# A nanobody on the helical face of an HPt domain

The surface this nanobody covers is a set of helices on an HPt domain-containing protein from Tessaracoccus. Exposed leucines, a phenylalanine and a methionine lie among charged side chains.

Target sequence: MSTVPVLDARVLGRLGDDLGDPVLLCTFVDRYADLLQSRIARVEHALAAHDLEDWHDAALSLRTSSAMAGAAALAELVSELQETVEENPLADVAWLCNDKLSSAILELKVLAEETNARLRAFVEGVTERTSRGQSPWSPA

Starting nanobody: EVKLVESGGGLVQPGGSLRLSCAASGSISRILVMGWYRQTPGKQRDLVADIILAGVIFYGDSVKGRFTISRDNTKNTVYLQMNSLKPEDTAVYYCYGQDLFGERYWGQGTQVTVSS

Predicted structure:
Amino acid sequence: MSTVPVLDARVLGRLGDDLGDPVLLCTFVDRYADLLQSRIARVEHALAAHDLEDWHDAALSLRTSSAMAGAAALAELVSELQETVEENPLADVAWLCNDKLSSAILELKVLAEETNARLRAFVEGVTERTSRGQSPWSPA
Amino acid sequence: EVKLVESGGGLVQPGGSLRLSCAASGSISRILVMGWYRQTPGKQRDLVADIILAGVIFYGDSVKGRFTISRDNTKNTVYLQMNSLKPEDTAVYYCYGQDLFGERYWGQGTQVTVSS
Repeated sequence: MSTVPVLDARVLGRLGDDLGDPVLLCTFVDRYADLLQSRIARVEHALAAHDLEDWHDAALSLRTSSAMAGAAALAELVSELQETVEENPLADVAWLCNDKLSSAILELKVLAEETNARLRAFVEGVTERTSRGQSPWSPA
Repeated sequence: EVKLVESGGGLVQPGGSLRLSCAASGSISRILVMGWYRQTPGKQRDLVADIILAGVIFYGDSVKGRFTISRDNTKNTVYLQMNSLKPEDTAVYYCYGQDLFGERYWGQGTQVTVSS
């Protein structure tokens, strides 16, 4: 089990500094949170359909967007799933019944709910600090 | 219109080393992920390594401890140091970038061949 945080706010702080625009940062975060469950569903569907091209694209999209959003635990879990799929030669649908893959998908879905809750709280904090003329992502 | 240019591939003996480079140009201020995938003939593409803005790094299991990714943000260049190379590392290595909005960019690929 990984000990990485659910949300690494330092990643979001660095992104916000590079963007120089707290509204744009919040737009990105809100959009990521809105799409998260559907991105996990796409990953699940690609695995169930044995669609390796869609699997590759779906997993990459989920992992990299999660990493950019500071969703470190989710990104790590997707990386672990990628390694699992890479190590198992695909011969039939039997790996859909693999307890490790099923558990990983369930864990992604559960983690996504907590991840979104923390991201929404982050956006709320940015909005509040910005309206007071304070640094958007460096609480005092 | 981001453009990625790889270099540094070639032929090397088992146990040898290579260093790949990938330089990004164009509208690059929003390229936040850079990394490497490889394509082995007859197999699926697999993740080698990538690096995210805040220094978050991912490695594929088969390369952990042997490969090191790094990024020079002033040159918008990502590097892959490949040590202790094995014949199974033989592949075309593709540079990869992703921007804030999810747009993905791929290089043309550079051949790495590990053979006696």

Numbering is sequential along each chain, with no antibody scheme applied. The structures and binding effects here, however plausible, are computed rather than measured. Each variant is built on the best design so far, the template, and compared with it.

## 1. Arg30Lys, Asp50Asn, Tyr59Val, Gln98Ile

What these substitutions do, basically, is sharply reduce predicted binding. No reliable complex emerges. In the template, binder Asp50 in CDR2 forms a salt bridge with target Arg63, and Gln98 in CDR3 hydrogen-bonds to Thr64, while positions 30 and 59 only graze the target. Neither polar link can survive as it was, but the blame cannot be apportioned.

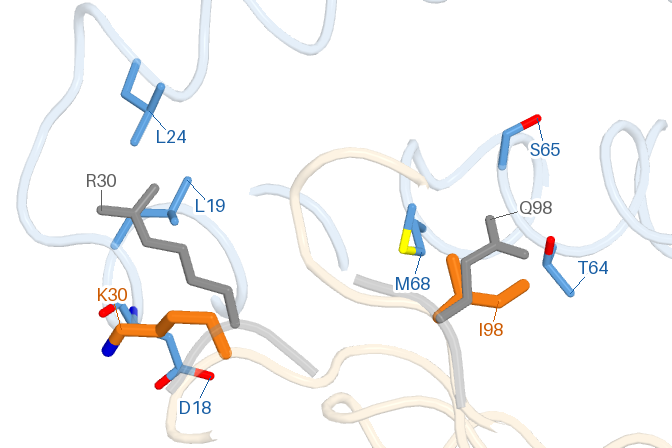
Gln98Ile and Arg30Lys overlaid on the template's pose near target Leu24 and Thr64, with old side chains gray, new ones orange and target residues blue. Here and below, any dashes link polar atoms that lie close in one sampled model; some don't hold up in repeat predictions, and the text doesn't count them.

## 2. Leu53Lys

Modelling places Leu53Lys above the template. This CDR2 side chain gives up target Leu15 but stays against Asp18. A positive charge probably suits that acidic neighbour better than leucine does. Lys53 is carried forward.

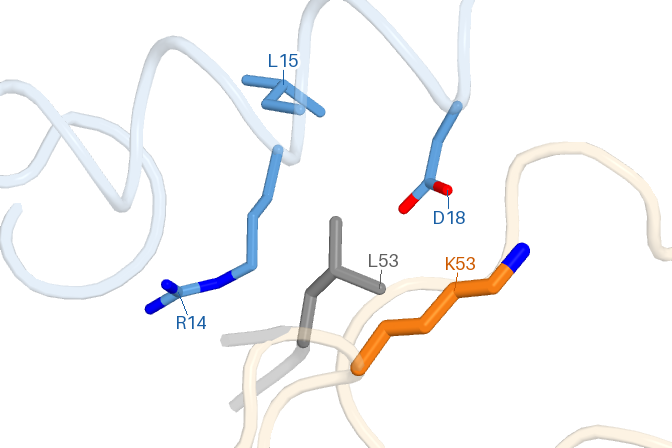
Leu53Lys beside target Arg14, Leu15 and Asp18.

## 3. Ile52Met, Val56Ala, Leu100Phe, Arg104Asn

When it comes to this set, predicted binding gets much worse. The variant cannot be placed reliably. Template Leu100, in CDR3, nestles among target Leu15, Leu19, Leu24 and Phe28, where a ring may be too bulky. Also at stake are Ile52's contacts with target Ala67 and Met68, Val56's light touch on Ala67, and Arg104's salt bridge with Asp57, so the cause is uncertain.

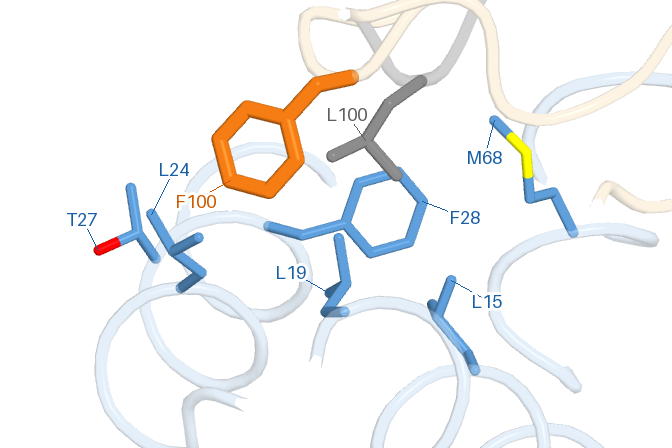
Leu100Phe among target Leu15, Leu19, Leu24 and Phe28.

## 4. Leu100Val

On its own, Leu100Val greatly weakens predicted binding. No dependable binding mode remains. Valine is hydrophobic too, but shorter and branched nearer the backbone. The target's leucine-rich cluster seems to require leucine's reach and shape.

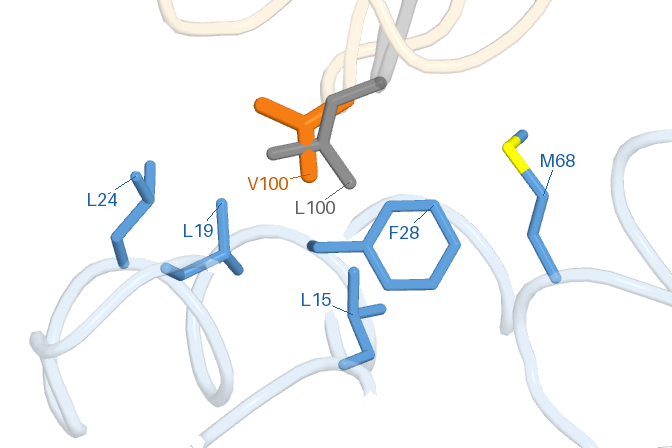
Leu100Val facing target Leu15, Leu19, Leu24 and Phe28.

## 5. Gly102Asp, Arg104Met

This CDR3 pair ranks above the template in predicted binding. Binder Gly102 has no lasting contact, whereas Asp102 forms salt bridges with target Arg31 and Arg39. Met104 gives up the bridge to target Asp57 and only brushes Leu60, but framework Arg45 takes over Asp57. Binder Leu100 loses target Leu15. Better charge pairing plausibly explains the gain, though neither substitution is tested alone. Both join the template.

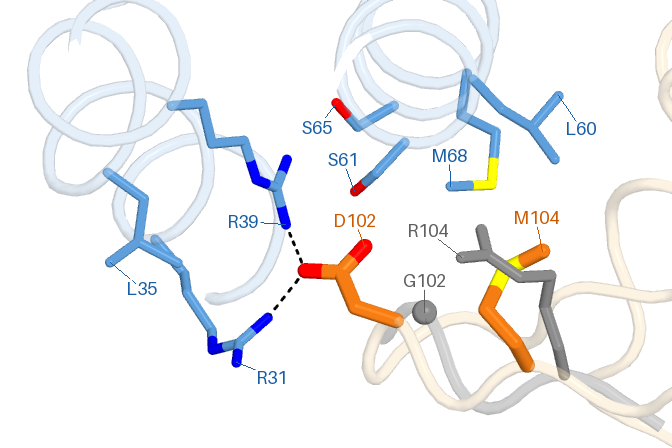
Gly102Asp and Arg104Met near target Arg31, Arg39 and Leu60.

## 6. Arg30Leu, Asp50Ser, Val56Phe, Gln98Arg

With these four, expected binding gets far worse. The modelled complex is unreliable. Serine cannot keep the salt bridge to target Arg63, and arginine brings length and charge to where Gln98 meets target Thr64 and Met68. Binder positions 30 and 56 have only marginal contacts to lose. No single cause is isolated.

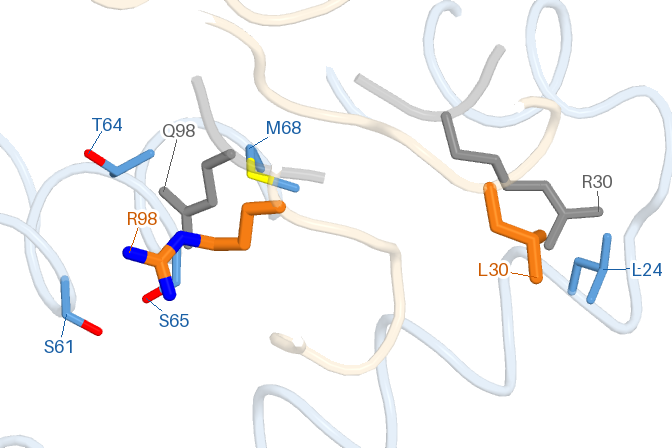
Gln98Arg and Arg30Leu near target Leu24, Thr64 and Met68.

## 7. Asp50Asn, Lys53Gly, Ala54Tyr, Asp102Glu

Together, these substitutions cut predicted binding drastically. No trustworthy structure results. They remove the charge facing target Arg63 and the side chain against Asp18, add bulk where the binder backbone hydrogen-bonds to Arg14, and lengthen the acid between Arg31 and Arg39. Any of these could contribute.

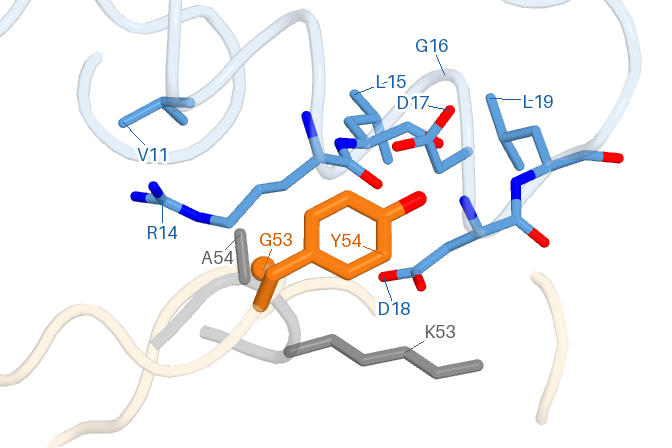
Ala54Tyr and Lys53Gly overlaid on the template's pose near target Arg14 and Asp18.

## 8. Tyr96Pro, Phe101Ser

Modelling puts this pair far below the template. It finds no convincing arrangement. Binder Tyr96 rests on target Leu60, while Phe101 just skims Arg31. Both aromatic rings go, and proline may also distort the strand leading into CDR3.

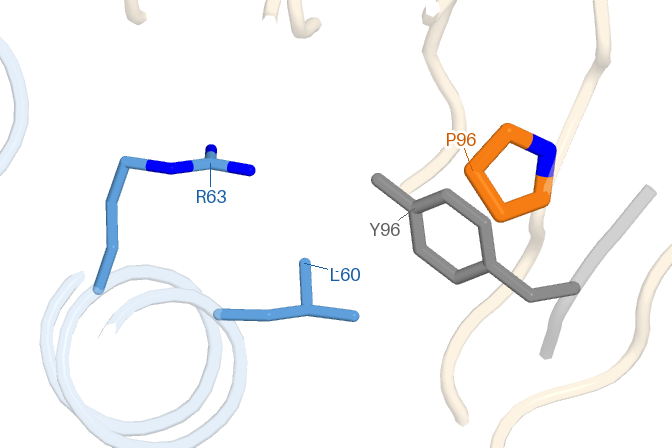
Tyr96Pro beside target Leu60 and Arg63.

## 9. Asp50Thr, Leu100Arg

As for these two, predicted binding becomes much poorer. The binder's placement is again uncertain. Threonine drops the salt bridge to target Arg63, and arginine puts a charge against hydrophobic Leu24 and Phe28. Either could be costly, and valine has already shown position 100 to be sensitive.

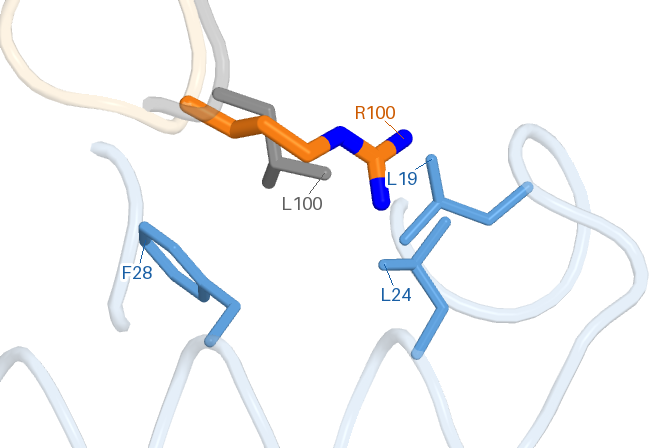
Leu100Arg overlaid on the template's pose near target Leu19, Leu24 and Phe28.

## 10. Leu32Gln

What Leu32Gln does is greatly boost predicted binding. In CDR1, leucine contacts target Leu15 and Met68. Glutamine keeps Met68 and hydrogen-bonds to Asp18, while binder Leu100 regains Leu15 and Phe101 settles against Leu24. Glutamine probably suits this border between greasy and charged surface because it can serve both. It is carried forward.

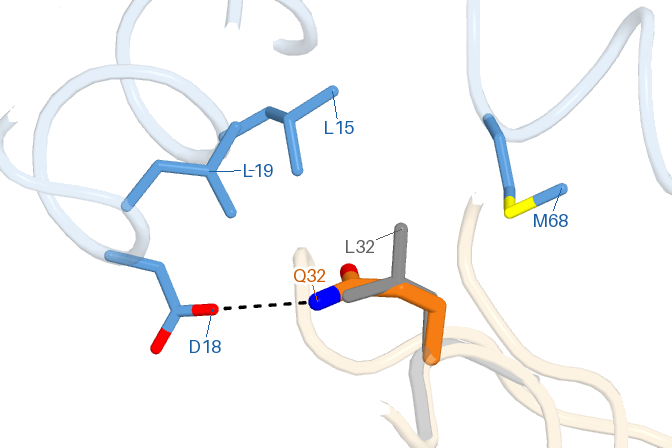
Leu32Gln near target Leu15, Asp18 and Met68.

## 11. Met104His

The prediction places Met104His below the template. Methionine's faint contact with target Leu60 disappears, and histidine finds no steady partner. Binder Gln44 also loses target Leu52, and Arg45 its bridges to Glu53 and Asp57. These framework losses may explain the drop in this setting.

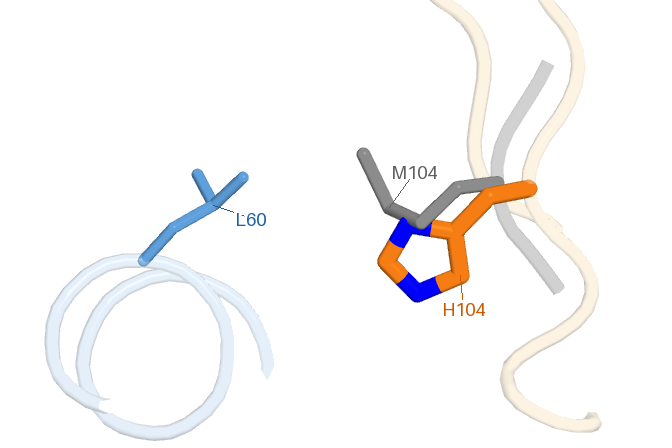
Met104His beside target Leu60.

## 12. Arg30Leu

With Arg30Leu, predicted binding stays about where it was. The CDR1 arginine has no persistent contact, and leucine merely brushes target Leu19 and Leu24. Binder Gln32 picks up target Leu15, to little apparent effect. The template keeps Arg30.

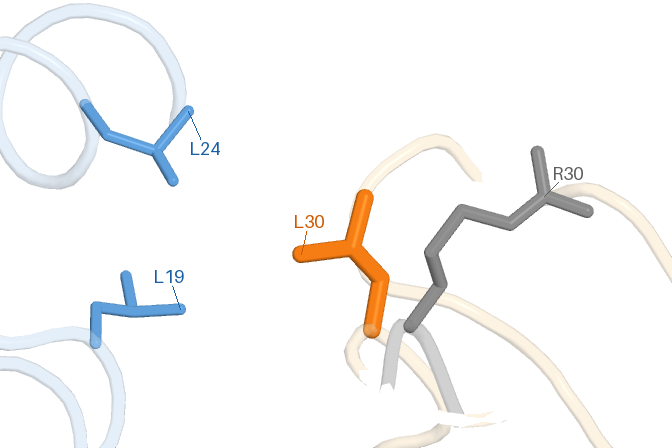
Arg30Leu near target Leu19 and Leu24.

## 13. Ile52Leu, Ala54Val, Gln98Ile, Met104His

These substitutions together strengthen predicted binding. Binder Leu52 retains target Ala67 and Met68, and Val54 adds side-chain contact to the backbone hydrogen bond with Arg14. Ile98 trades the hydrogen bond to target Thr64 for packing against Thr64 and Leu60. His104 lies against Leu60 and hydrogen-bonds to target Ser61, as does binder Asp102, which loses Arg31.

No one substitution earns the credit. His104 is unfavorable alone and Ile98 appears in the much weaker first variant, so their surroundings probably matter. All four are carried forward.

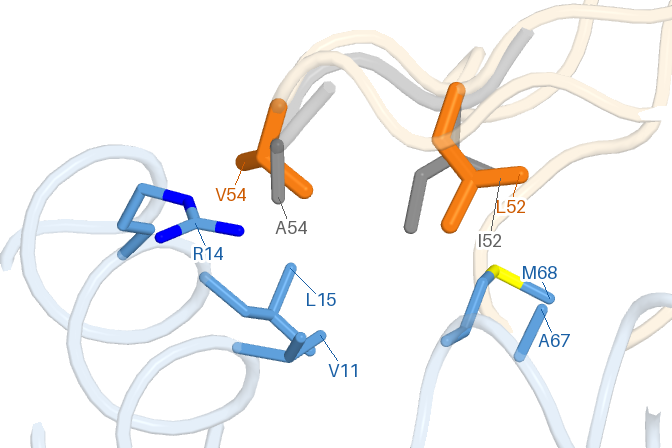
Ile52Leu and Ala54Val near target Arg14, Ala67 and Met68.

## 14. Asp99Asn

Modelling puts Asp99Asn about level with the template. Either CDR3 side chain only grazes target Met68, so the charge seems unimportant. Binder Phe101 loses target Leu24, Phe28 and Arg31 without evident cost. Asp99 stays.

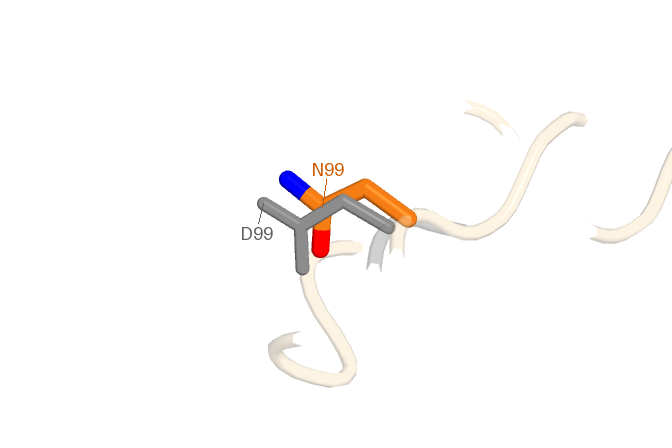
Asp99Asn, with no target residue near enough to draw.

## 15. Leu52Thr

When it comes to Leu52Thr, expected binding hardly moves. The smaller threonine keeps target Ala67 but loses Met68, perhaps cheaply because other binder residues cover that methionine in the template. Leu52 remains.

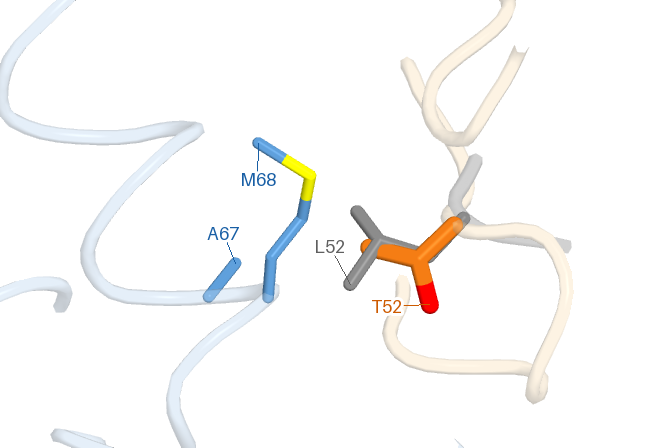
Leu52Thr beside target Ala67 and Met68.

## 16. Arg30Ser

Arg30Ser leaves predicted binding essentially as it was. Arginine's slight contact with target Leu24 goes, as do binder Phe101's contacts with Leu24 and Phe28. Position 30 again looks peripheral, and the template is unchanged.

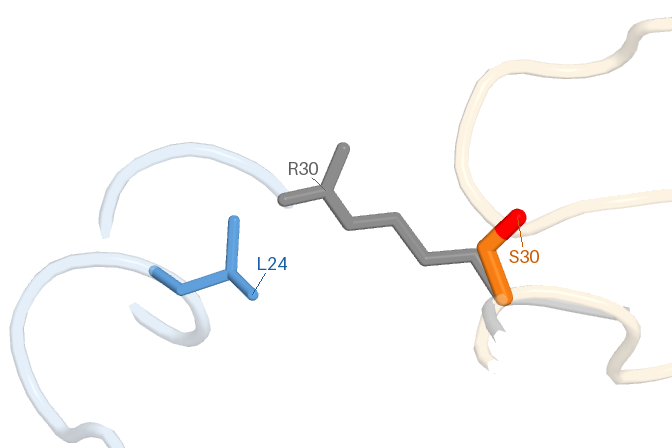
Arg30Ser near target Leu24.

## What the predictions favor

The best design is variant 13, combining Leu32Gln, Ile52Leu, Leu53Lys, Ala54Val, Gln98Ile, Gly102Asp and Arg104His. It has a confidently modelled interface and is predicted to bind far better than the starting nanobody.

Final nanobody: EVKLVESGGGLVQPGGSLRLSCAASGSISRIQVMGWYRQTPGKQRDLVADILKVGVIFYGDSVKGRFTISRDNTKNTVYLQMNSLKPEDTAVYYCYGIDLFDEHYWGQGTQVTVSS

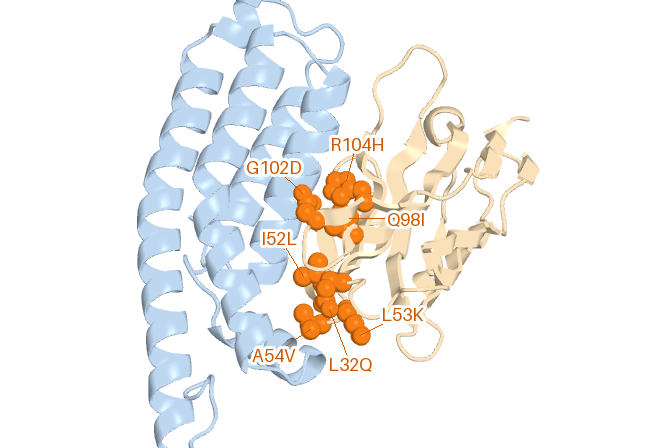
The final complex, with the target pale blue, the binder pale orange and side chains that differ from the start as orange spheres.

The predictions favor a hydrophobic centre with well-matched polar edges. Binder Leu100 fills the cluster of target Leu15, Leu19, Leu24 and Phe28. Binder Tyr96, Ile98, His104 and Trp106 cover target Leu60, while Val33, Leu52 and Phe58 cover the stretch from Arg63 to Met68.

At the edges, the clearest gains come from binder Gln32, a hydrogen-bond donor, and Lys53, a positive charge, both facing target Asp18. Acids at binder positions 50 and 102 match target Arg63 and Arg39, though neither is tested alone. Positions 30, 52 and 99 tolerate the single substitutions tried.

The models argue against shortening Leu100 and, less directly, against making it bulkier or charged. They also counsel caution over removing Asp50's charge, putting proline at 96, or introducing His104 without its accompanying substitutions.